The binder, a nanobody, covered a largely helical surface of a DNA packaging protein, where hydrophobic side chains lay among polar ones and neighbouring loops supplied acidic groups. Nothing was measured experimentally: all structures and binding effects were computed predictions.

Target sequence: MKQHMRIDNDVDNDLITSYQESAINYVVNAVGGCSDDDFYKENKEFNLAVRMLTDQYYRERTASTMNKATEVAYGVQSIILQLKPAYRNWRQEKNANISDRES

Starting nanobody: QVQLQESGGGLVQPGGSLRLSCAASGTSKISLRVGWYRQAPGKERELVASIVGSDLTYYAESVEGRFTISRDNVKNTLYLQMNSLKPEDTAMYYCRDSKRTSWGQGTQVTVSS

Computed backbone of the complex, before any changes:
């Protein structure tokens, strides 16, 4: 994703932005909550999944646009499976902290 | 809506360095994905760098290796370290997260001898 193809830079920047947003939405929807949850802002496994999926979207834009059913790479699926229980645990911990701190 | 304010611009000589800052105000937090953009006179705005979370970064080819984007989630602040500055880096610089629909005032960076 960092390597620029010799194409209009403004067009590539818009595509990268769109792919990153799509990847974030995909992973967050699969894991839980919303993208603004602090769980995602300091989570290296989440960042890896987003990077891998963004790279996949970028690679596939030159192959075929009809392949909507292209499978998400196994590495991304594996990370999502690990993140789901981690997110639930984080959310439970956050709720307990709010109760304890509000008094 | 997050309110973001840019700072740290100035006049520097070619080869110099600047560090830009972008702070969220109030209780608002900077969104998961946030980036630095720039607009040179007579040109359209372009993405310079973006970051997802604390360490997933992307850079425009023209700044790769010279600029470093980072964020501090405790201070709720986004940074852009600009090294080896060139005259073509002269522009108004803006930070923007994905949820804003308008641009701030920006911070001017001028690189000239």
């Amino acid at each position: 994703m960092k390597q620029h193809m010799r194409i209009d830079n403004d067009v590539d920047n818009d595509l990268i932005t769109s792919y990153q947003e799509s990847a974030i939405n995909y992973v967050v929807n699969a894991v839980g909550g919303c993208s603004d949850d602090d769980f995602y802002k300091e989570n290296k496994e989440f960042n890896l999944a987003v990077r891998m999926l963004t790279d996949q979207y970028y690679r596939e834009r030159t192959a075929s646009t009809m392949n909507k059913a292209t499978e998400v790479a196994y590495g991304v699926q594996s990370i999502i499976l690990q993140l789901k229980p981690a997110y639930r645990n984080w959310r439970q911990e956050k709720n307990a902290n709010i109760s304890d701190r509000e008094s | 809506q997050v309110q973001l304010q840019e700072s740290g611009g100035g006049l520097v000589q070619p080869g110099g360095s600047l560090r830009l800052s972008c702070a969220a105000s109030g209780t608002s937090k900077i969104s998961l994905r946030v980036g630095w953009y720039r607009q040179a006179p007579g040109k359209e705005r372009e993405l310079v760098a973006s970051i997802v979370g604390s360490d997933l970064t992307y850079y425009a080819e023209s700044v790769e290796g010279r600029f470093t984007i980072s964020r501090d989630n405790v201070k709720n602040t986004l940074y852009l370290q600009m090294n080896s500055l060139k005259p073509e880096d002269t522009a108004m610089y803006y930070c923007r997260d994905s949820k804003r629909t308008s641009w701030g005032q920006g911070t001017q960076v001028t690189v000239s001898s």

Residues were numbered sequentially along each chain, not by an antibody scheme. Each variant was built on the current lead, the best design up to that point.

## Variant 1: R33Q/S50L/Y59K/S98D

Binder R33, in CDR1, hydrogen-bonded to target T17 and Q20 and lay against I24. In CDR2, S50 grazed target Q20 and Y59 had no steady partner, while S98 in CDR3 hydrogen-bonded to target E21. With these four substitutions, affinity was predicted to fall sharply, and the starting design was kept.

No reliable binding geometry emerged. Removing a positive charge and adding a negative one near target E21 may have been unfavourable, but no substitution was tested alone.

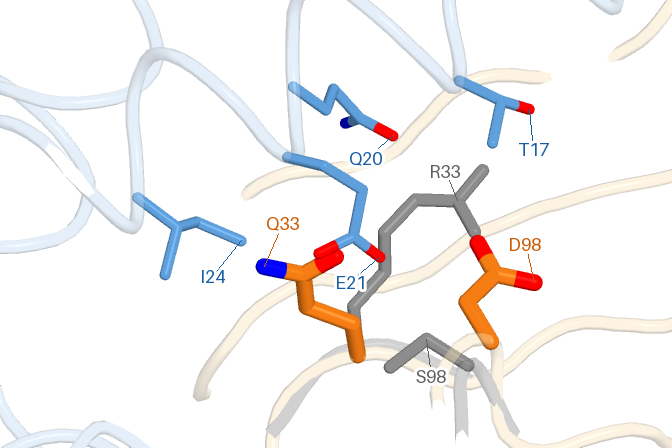
R33Q and S98D overlaid on the earlier pose near target T17, Q20 and E21, with old side chains gray, new ones orange and target residues blue. Here and below, any dashes link polar atoms that lie close in one sampled model; the description keeps to bonds found in a majority of the models.

## Variant 2: G53K

Binder G53, in CDR2, only brushed target K41. Binding was modelled for G53K, which hurt it badly.

The variant could not be placed confidently on the target. Glycine fits tight spaces and permits unusual backbone angles, so a long, charged lysine may have crowded the interface or distorted the loop.

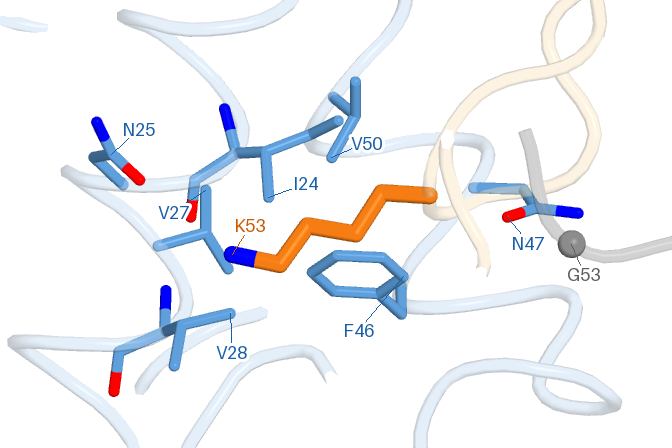
G53K overlaid on the earlier pose near target I24, F46, N47 and V50.

## Variant 3: S98F

This substitution removed the binder hydroxyl that bonded to target E21. Predicted binding moved upward, and S98F became the current lead.

F98 rested against target T17 and the pose shifted. Binder R33 now bonded to the backbone of target T17, while binder V52 and K99 gained packing against target Q20 and D36, respectively. Burying surface beneath an aromatic ring was probably worth more than an exposed hydrogen bond, for which water competes.

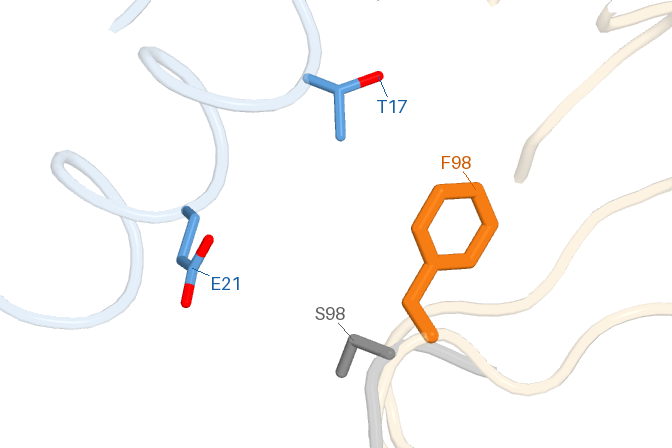
S98F beside target T17 and E21.

## Variant 4: R33D/V52Y/K99Q

In the current lead, binder R33 and K99 (CDR3) formed salt bridges with target E21 and D36, respectively, and V52 (CDR2) sat against target Q20 and I24. In silico, the three substitutions greatly lowered affinity.

The model gave no dependable pose. Plausibly, losing both salt bridges, setting aspartate beside an acid and forcing tyrosine into a valine's space was too much in combination.

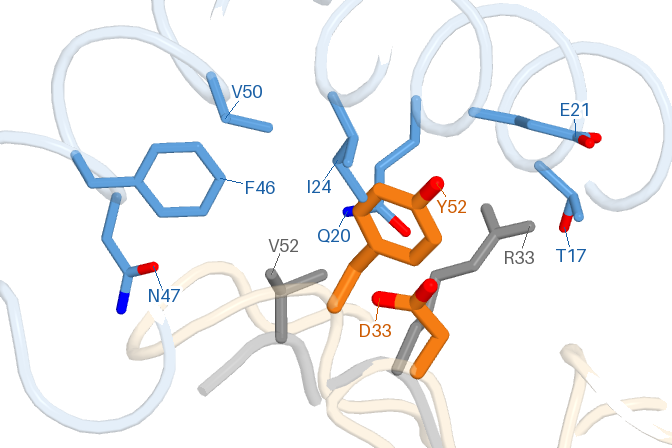
V52Y and R33D overlaid on the earlier pose near target Q20, E21 and I24.

## Variant 5: I30L/R33L/V52I

Binder I30, in CDR1, made a backbone hydrogen bond to target K41. R33 engaged target T17, Q20 and E21, and V52 covered target Q20 and I24. After the change, the predicted hold was neither tighter nor looser, and the current lead stayed.

L30 kept the backbone bond, I52 kept the valine's packing partners, and L33 merely leaned on target Q20. In the shifted pose, binder S50 gained a hydrogen bond to target Q20, while bonds to target D36 and E42 disappeared. The arginine's salt bridge thus seemed dispensable, although the other changes may have offset its loss.

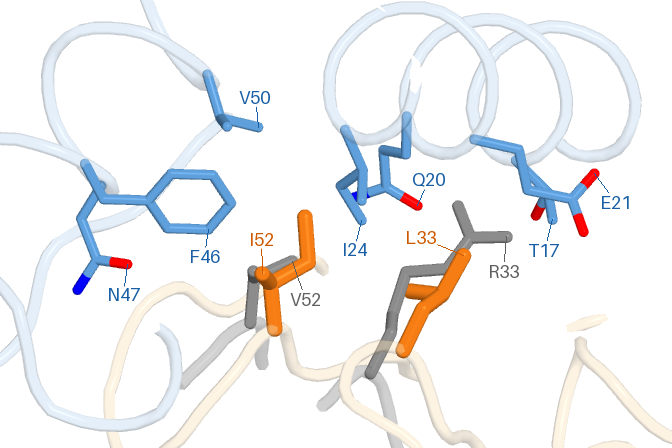
R33L and V52I beside target Q20, E21 and I24.

## Variant 6: R33H/V52I/S54N/D55E

Binder R33 still paired with target E21, and V52 touched target Q20 and I24. Further along CDR2, S54 shared a backbone hydrogen bond with target K41, and D55 bonded to target N47. With the binder carrying all four substitutions, computed affinity rose, and they joined S98F in the current lead.

The pose shifted, with H33 hydrogen-bonding to target Q20 and E21 and, like I52, packing against target I24. N54 kept the backbone bond and added a hydrogen bond to target E42, E55 formed a salt bridge with target K44, and S50 bonded to target Q20. Histidine's compact, polar ring plausibly suited this mixed surface, but the gain belonged to the set.

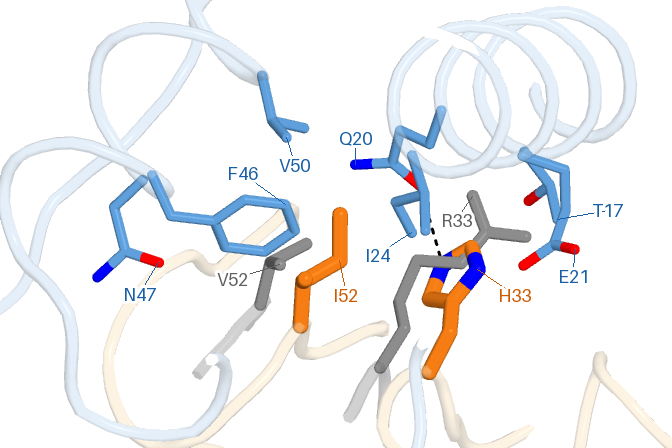
R33H and V52I beside target Q20, E21 and I24.

## Variant 7: L56K

Binder L56, in CDR2, nestled against target N47, V50 and R51. When evaluated computationally, L56K severely hurt binding.

No convincing complex was found. Lysine probably paid twice, by burying a charge against a valine and by approaching a positive arginine.

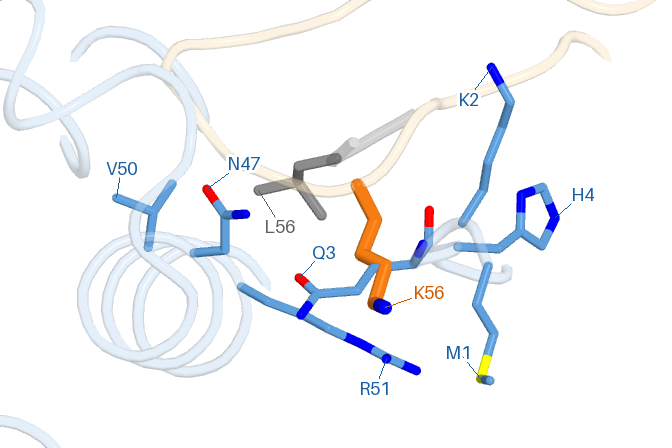
L56K overlaid on the earlier pose near target N47, V50 and R51.

## Variant 8: R100H

Binder R100, in CDR3, had no persistent target contact. Predicted binding moved in neither direction with R100H, which was not retained.

Histidine found no partner either, suggesting that the position contributed little in this design.

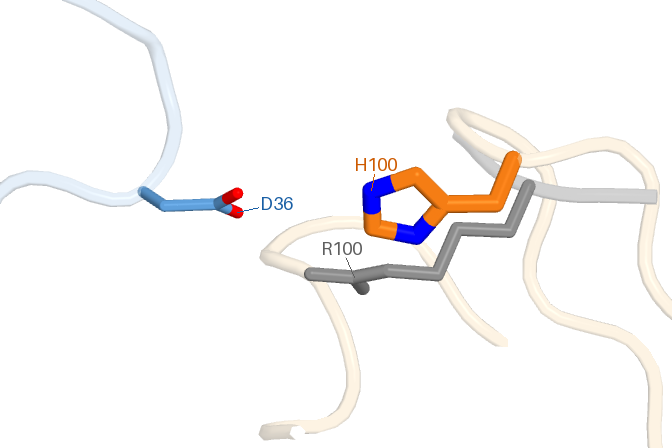
R100H with target D36.

## Variant 9: S31T/I52L/E55R/Y59K

Binder S31, in CDR1, skimmed target D36, and I52 covered target Q20 and I24. E55 paired with target K44, and Y59 now touched target H4. In silico, the combination lowered affinity steeply.

Its pose was uncertain. Reversing the charge opposite target K44 could have turned attraction into repulsion, though the other substitutions may also have mattered.

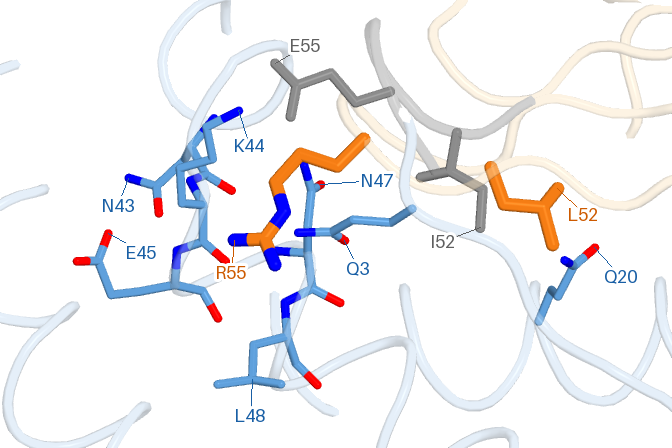
I52L and E55R overlaid on the earlier pose near target Q20, K44 and N47.

## Variant 10: S50F/I52L/Y58T

Within CDR2, S50 hydrogen-bonded to target Q20, I52 met target Q20 and I24, and Y58 lay across target I7 and I16. The change left the modelled hold much looser.

Without a trustworthy pose, the cause could only be inferred. Phenylalanine could not supply the serine's hydrogen bond, leucine branches differently from isoleucine, and threonine was perhaps too small to replace an aromatic ring.

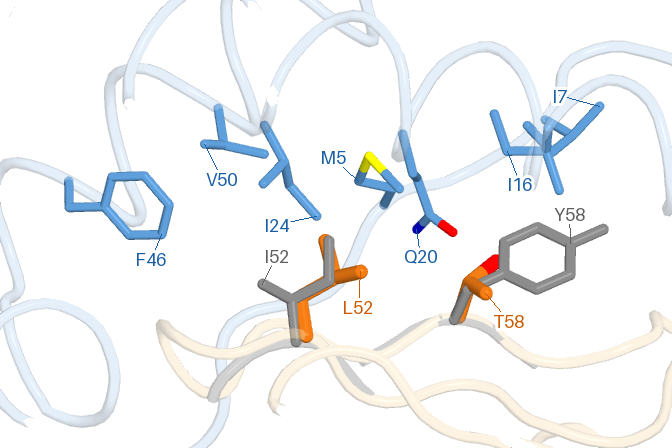
Y58T and I52L overlaid on the earlier pose near target I7, I16, Q20 and I24.

## Variant 11: H33K/N54G/E55D

Binder H33 engaged target Q20, E21 and I24, N54 bonded to target K41 and E42, and E55 paired with target K44. With these substitutions, affinity was expected to fall a long way.

K33 bonded to target Q20 and formed a salt bridge with E21, and D55 reached target K44 and N47. However, K33 no longer packed as the histidine had, G54 lost target E42, and binder L47 and F98 lost packing against target N13 and T17, respectively. New polar contacts apparently did not make up for a poorer fit.

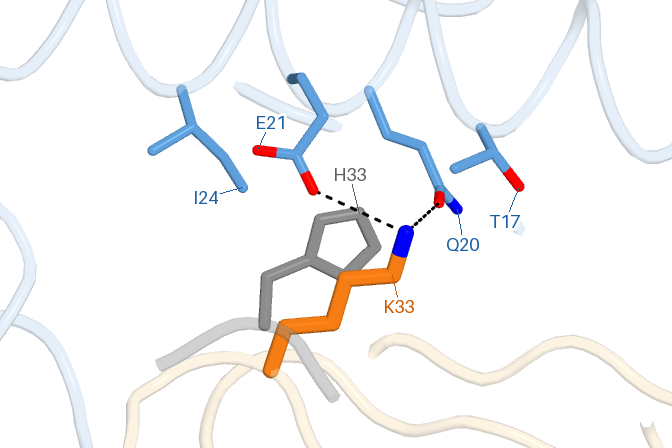
H33K beside target T17, Q20, E21 and I24.

## Variant 12: I30W/L56D/T57H/Y58F

Binder I30 lightly touched target K41, as T57 did target H4 and M5. L56 lay against target N47, V50 and R51, and Y58 against target I7 and I16. Binding was computed for the combination, which hurt it greatly.

No pose was well supported. As with L56K, a charge had replaced the leucine, making L56D a plausible cause, though it was not isolated.

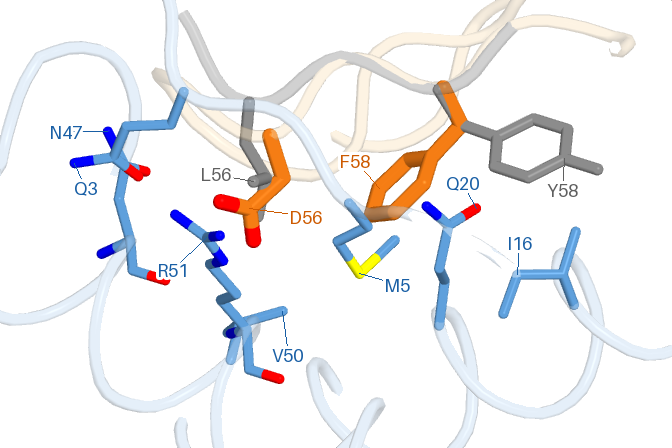
Y58F and L56D overlaid on the earlier pose near target I16, N47, V50 and R51.

## Variant 13: Y58E

Here only the binder tyrosine covering target I7 and I16 was replaced. Predicted binding went sharply downward.

The model did not settle on a reliable complex. Glutamate presumably gave up the ring's packing and was costly to strip of water beside hydrophobic side chains.

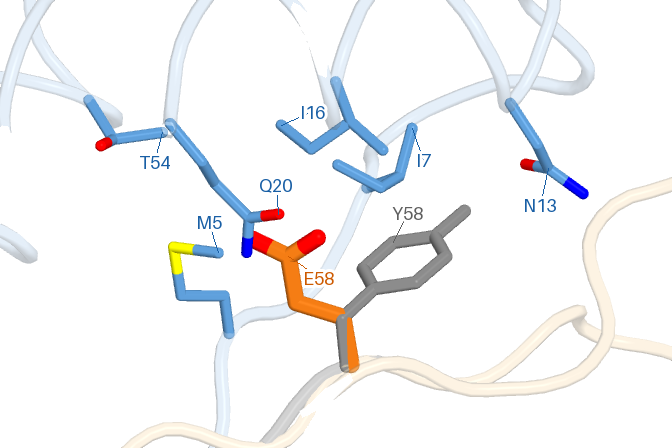
Y58E overlaid on the earlier pose near target I7, I16 and Q20.

## Variant 14: S28G/I30L/T101N

Binder S28 (CDR1) and T101 (CDR3) had no steady target contacts, and I30 only grazed target K41. The change made the predicted hold tighter, and all three substitutions entered the current lead.

None of the new residues touched the target consistently, so their contacts did not explain the gain. An effect on loop shape was possible but unproven.

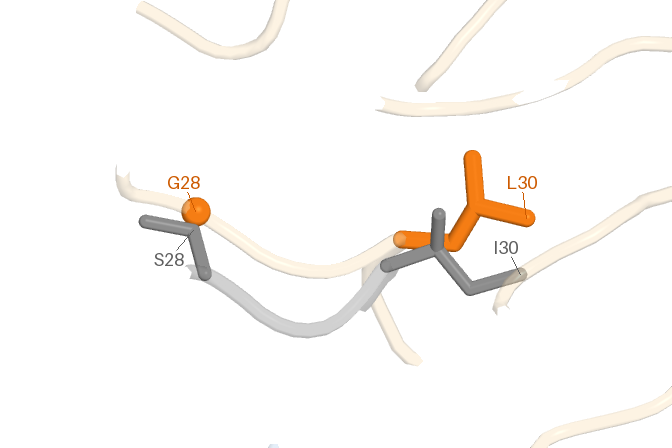
I30L and S28G, with no target residue near enough to be drawn.

## Variant 15: H33Y/N54G/E55D/R100T

In the current lead's model, binder H33 bonded to target Q20 and E21, and N54 to target K41 and E42. E55 now lay near the like-charged target E42, and R100 formed a salt bridge with target D36. For a binder carrying these substitutions, predicted affinity fell markedly.

Y33 preserved the ring packing but lost the bond to target E21. G54 gave up target E42 and T100 gave up target D36, while D55 gained a bond to target N47. Binder L47 and F98 also lost some packing. Because variant 11 shared N54G/E55D, that pair, rather than position 33, could have driven both declines.

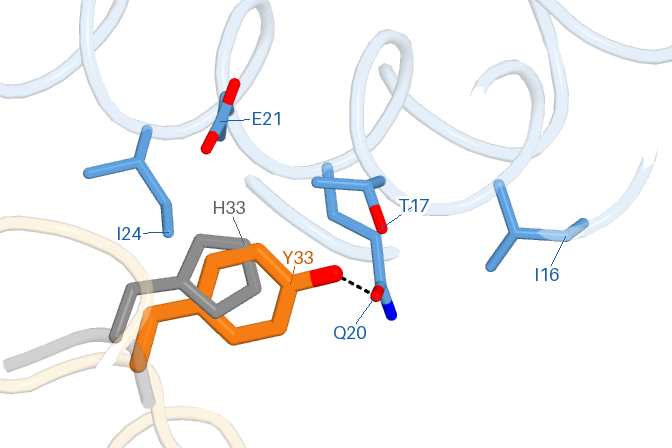
H33Y beside target T17, Q20, E21 and I24.

## Variant 16: L32S/H33V/I52Y

Binder L32, in CDR1, sat among target I24, S35, Y40, K41 and F46, while H33 and I52 both covered target Q20 and I24. In silico, replacing all three lowered affinity drastically.

No credible pose resulted. Serine probably left a hydrophobic site unfilled, valine lacked histidine's hydrogen-bonding groups, and tyrosine at position 52, as in variant 4, may have been too bulky.

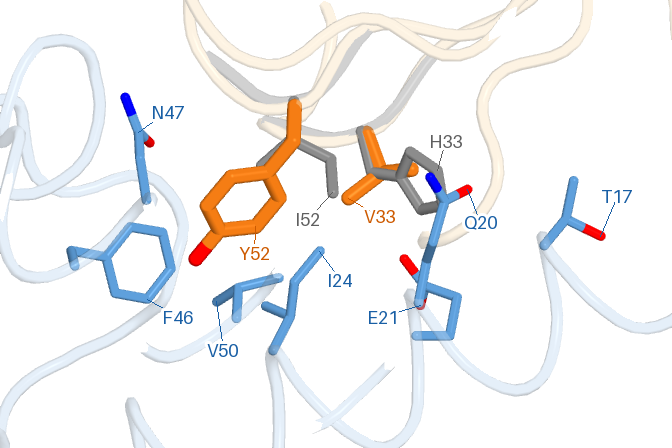
I52Y and H33V overlaid on the earlier pose near target Q20, E21, I24 and F46.

## What the predictions favoured

The best design was variant 14, which carried S28G/I30L/R33H/V52I/S54N/D55E/S98F/T101N and was predicted to bind far better than the starting nanobody.

Final sequence: QVQLQESGGGLVQPGGSLRLSCAASGTGKLSLHVGWYRQAPGKERELVASIIGNELTYYAESVEGRFTISRDNVKNTLYLQMNSLKPEDTAMYYCRDFKRNSWGQGTQVTVSS

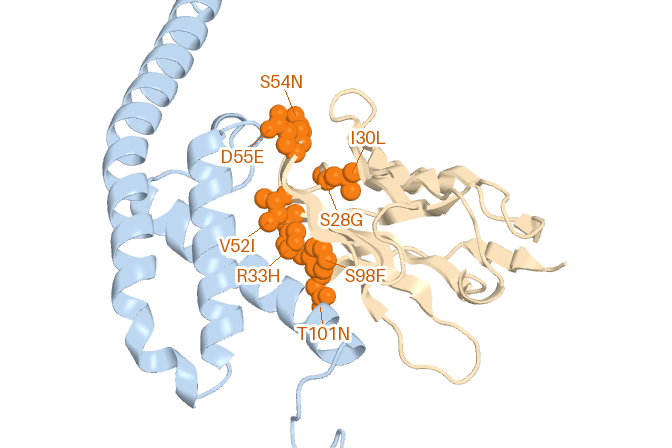
The final complex, with the target pale blue, the binder pale orange and side chains that differ from the start as orange spheres.

The predictions favoured a hydrophobic foundation: binder L32 against target I24, Y40 and F46, L56 against target V50, and Y58 against target I16. Valine or isoleucine suited binder position 52. Phenylalanine at position 98, over target T17 and E21, was the only improvement traced to a single substitution.

Around this foundation, the best model placed compact hydrogen-bonding side chains: H33 at target Q20 and E21, S50 at target Q20, and N54 at target E42. Binder K99 and R100 supplied positive charge near target D36. These preferences were less certain, since most were tested in groups, and variants with leucine at 33 or histidine at 100 held steady.

The clearest things to avoid were lysine in place of binder G53 and charge in place of the hydrophobic side chains at 56 and 58. More tentatively, the predictions also disfavoured leucine or tyrosine at 52, a small polar residue at 32, and the N54G/E55D pair.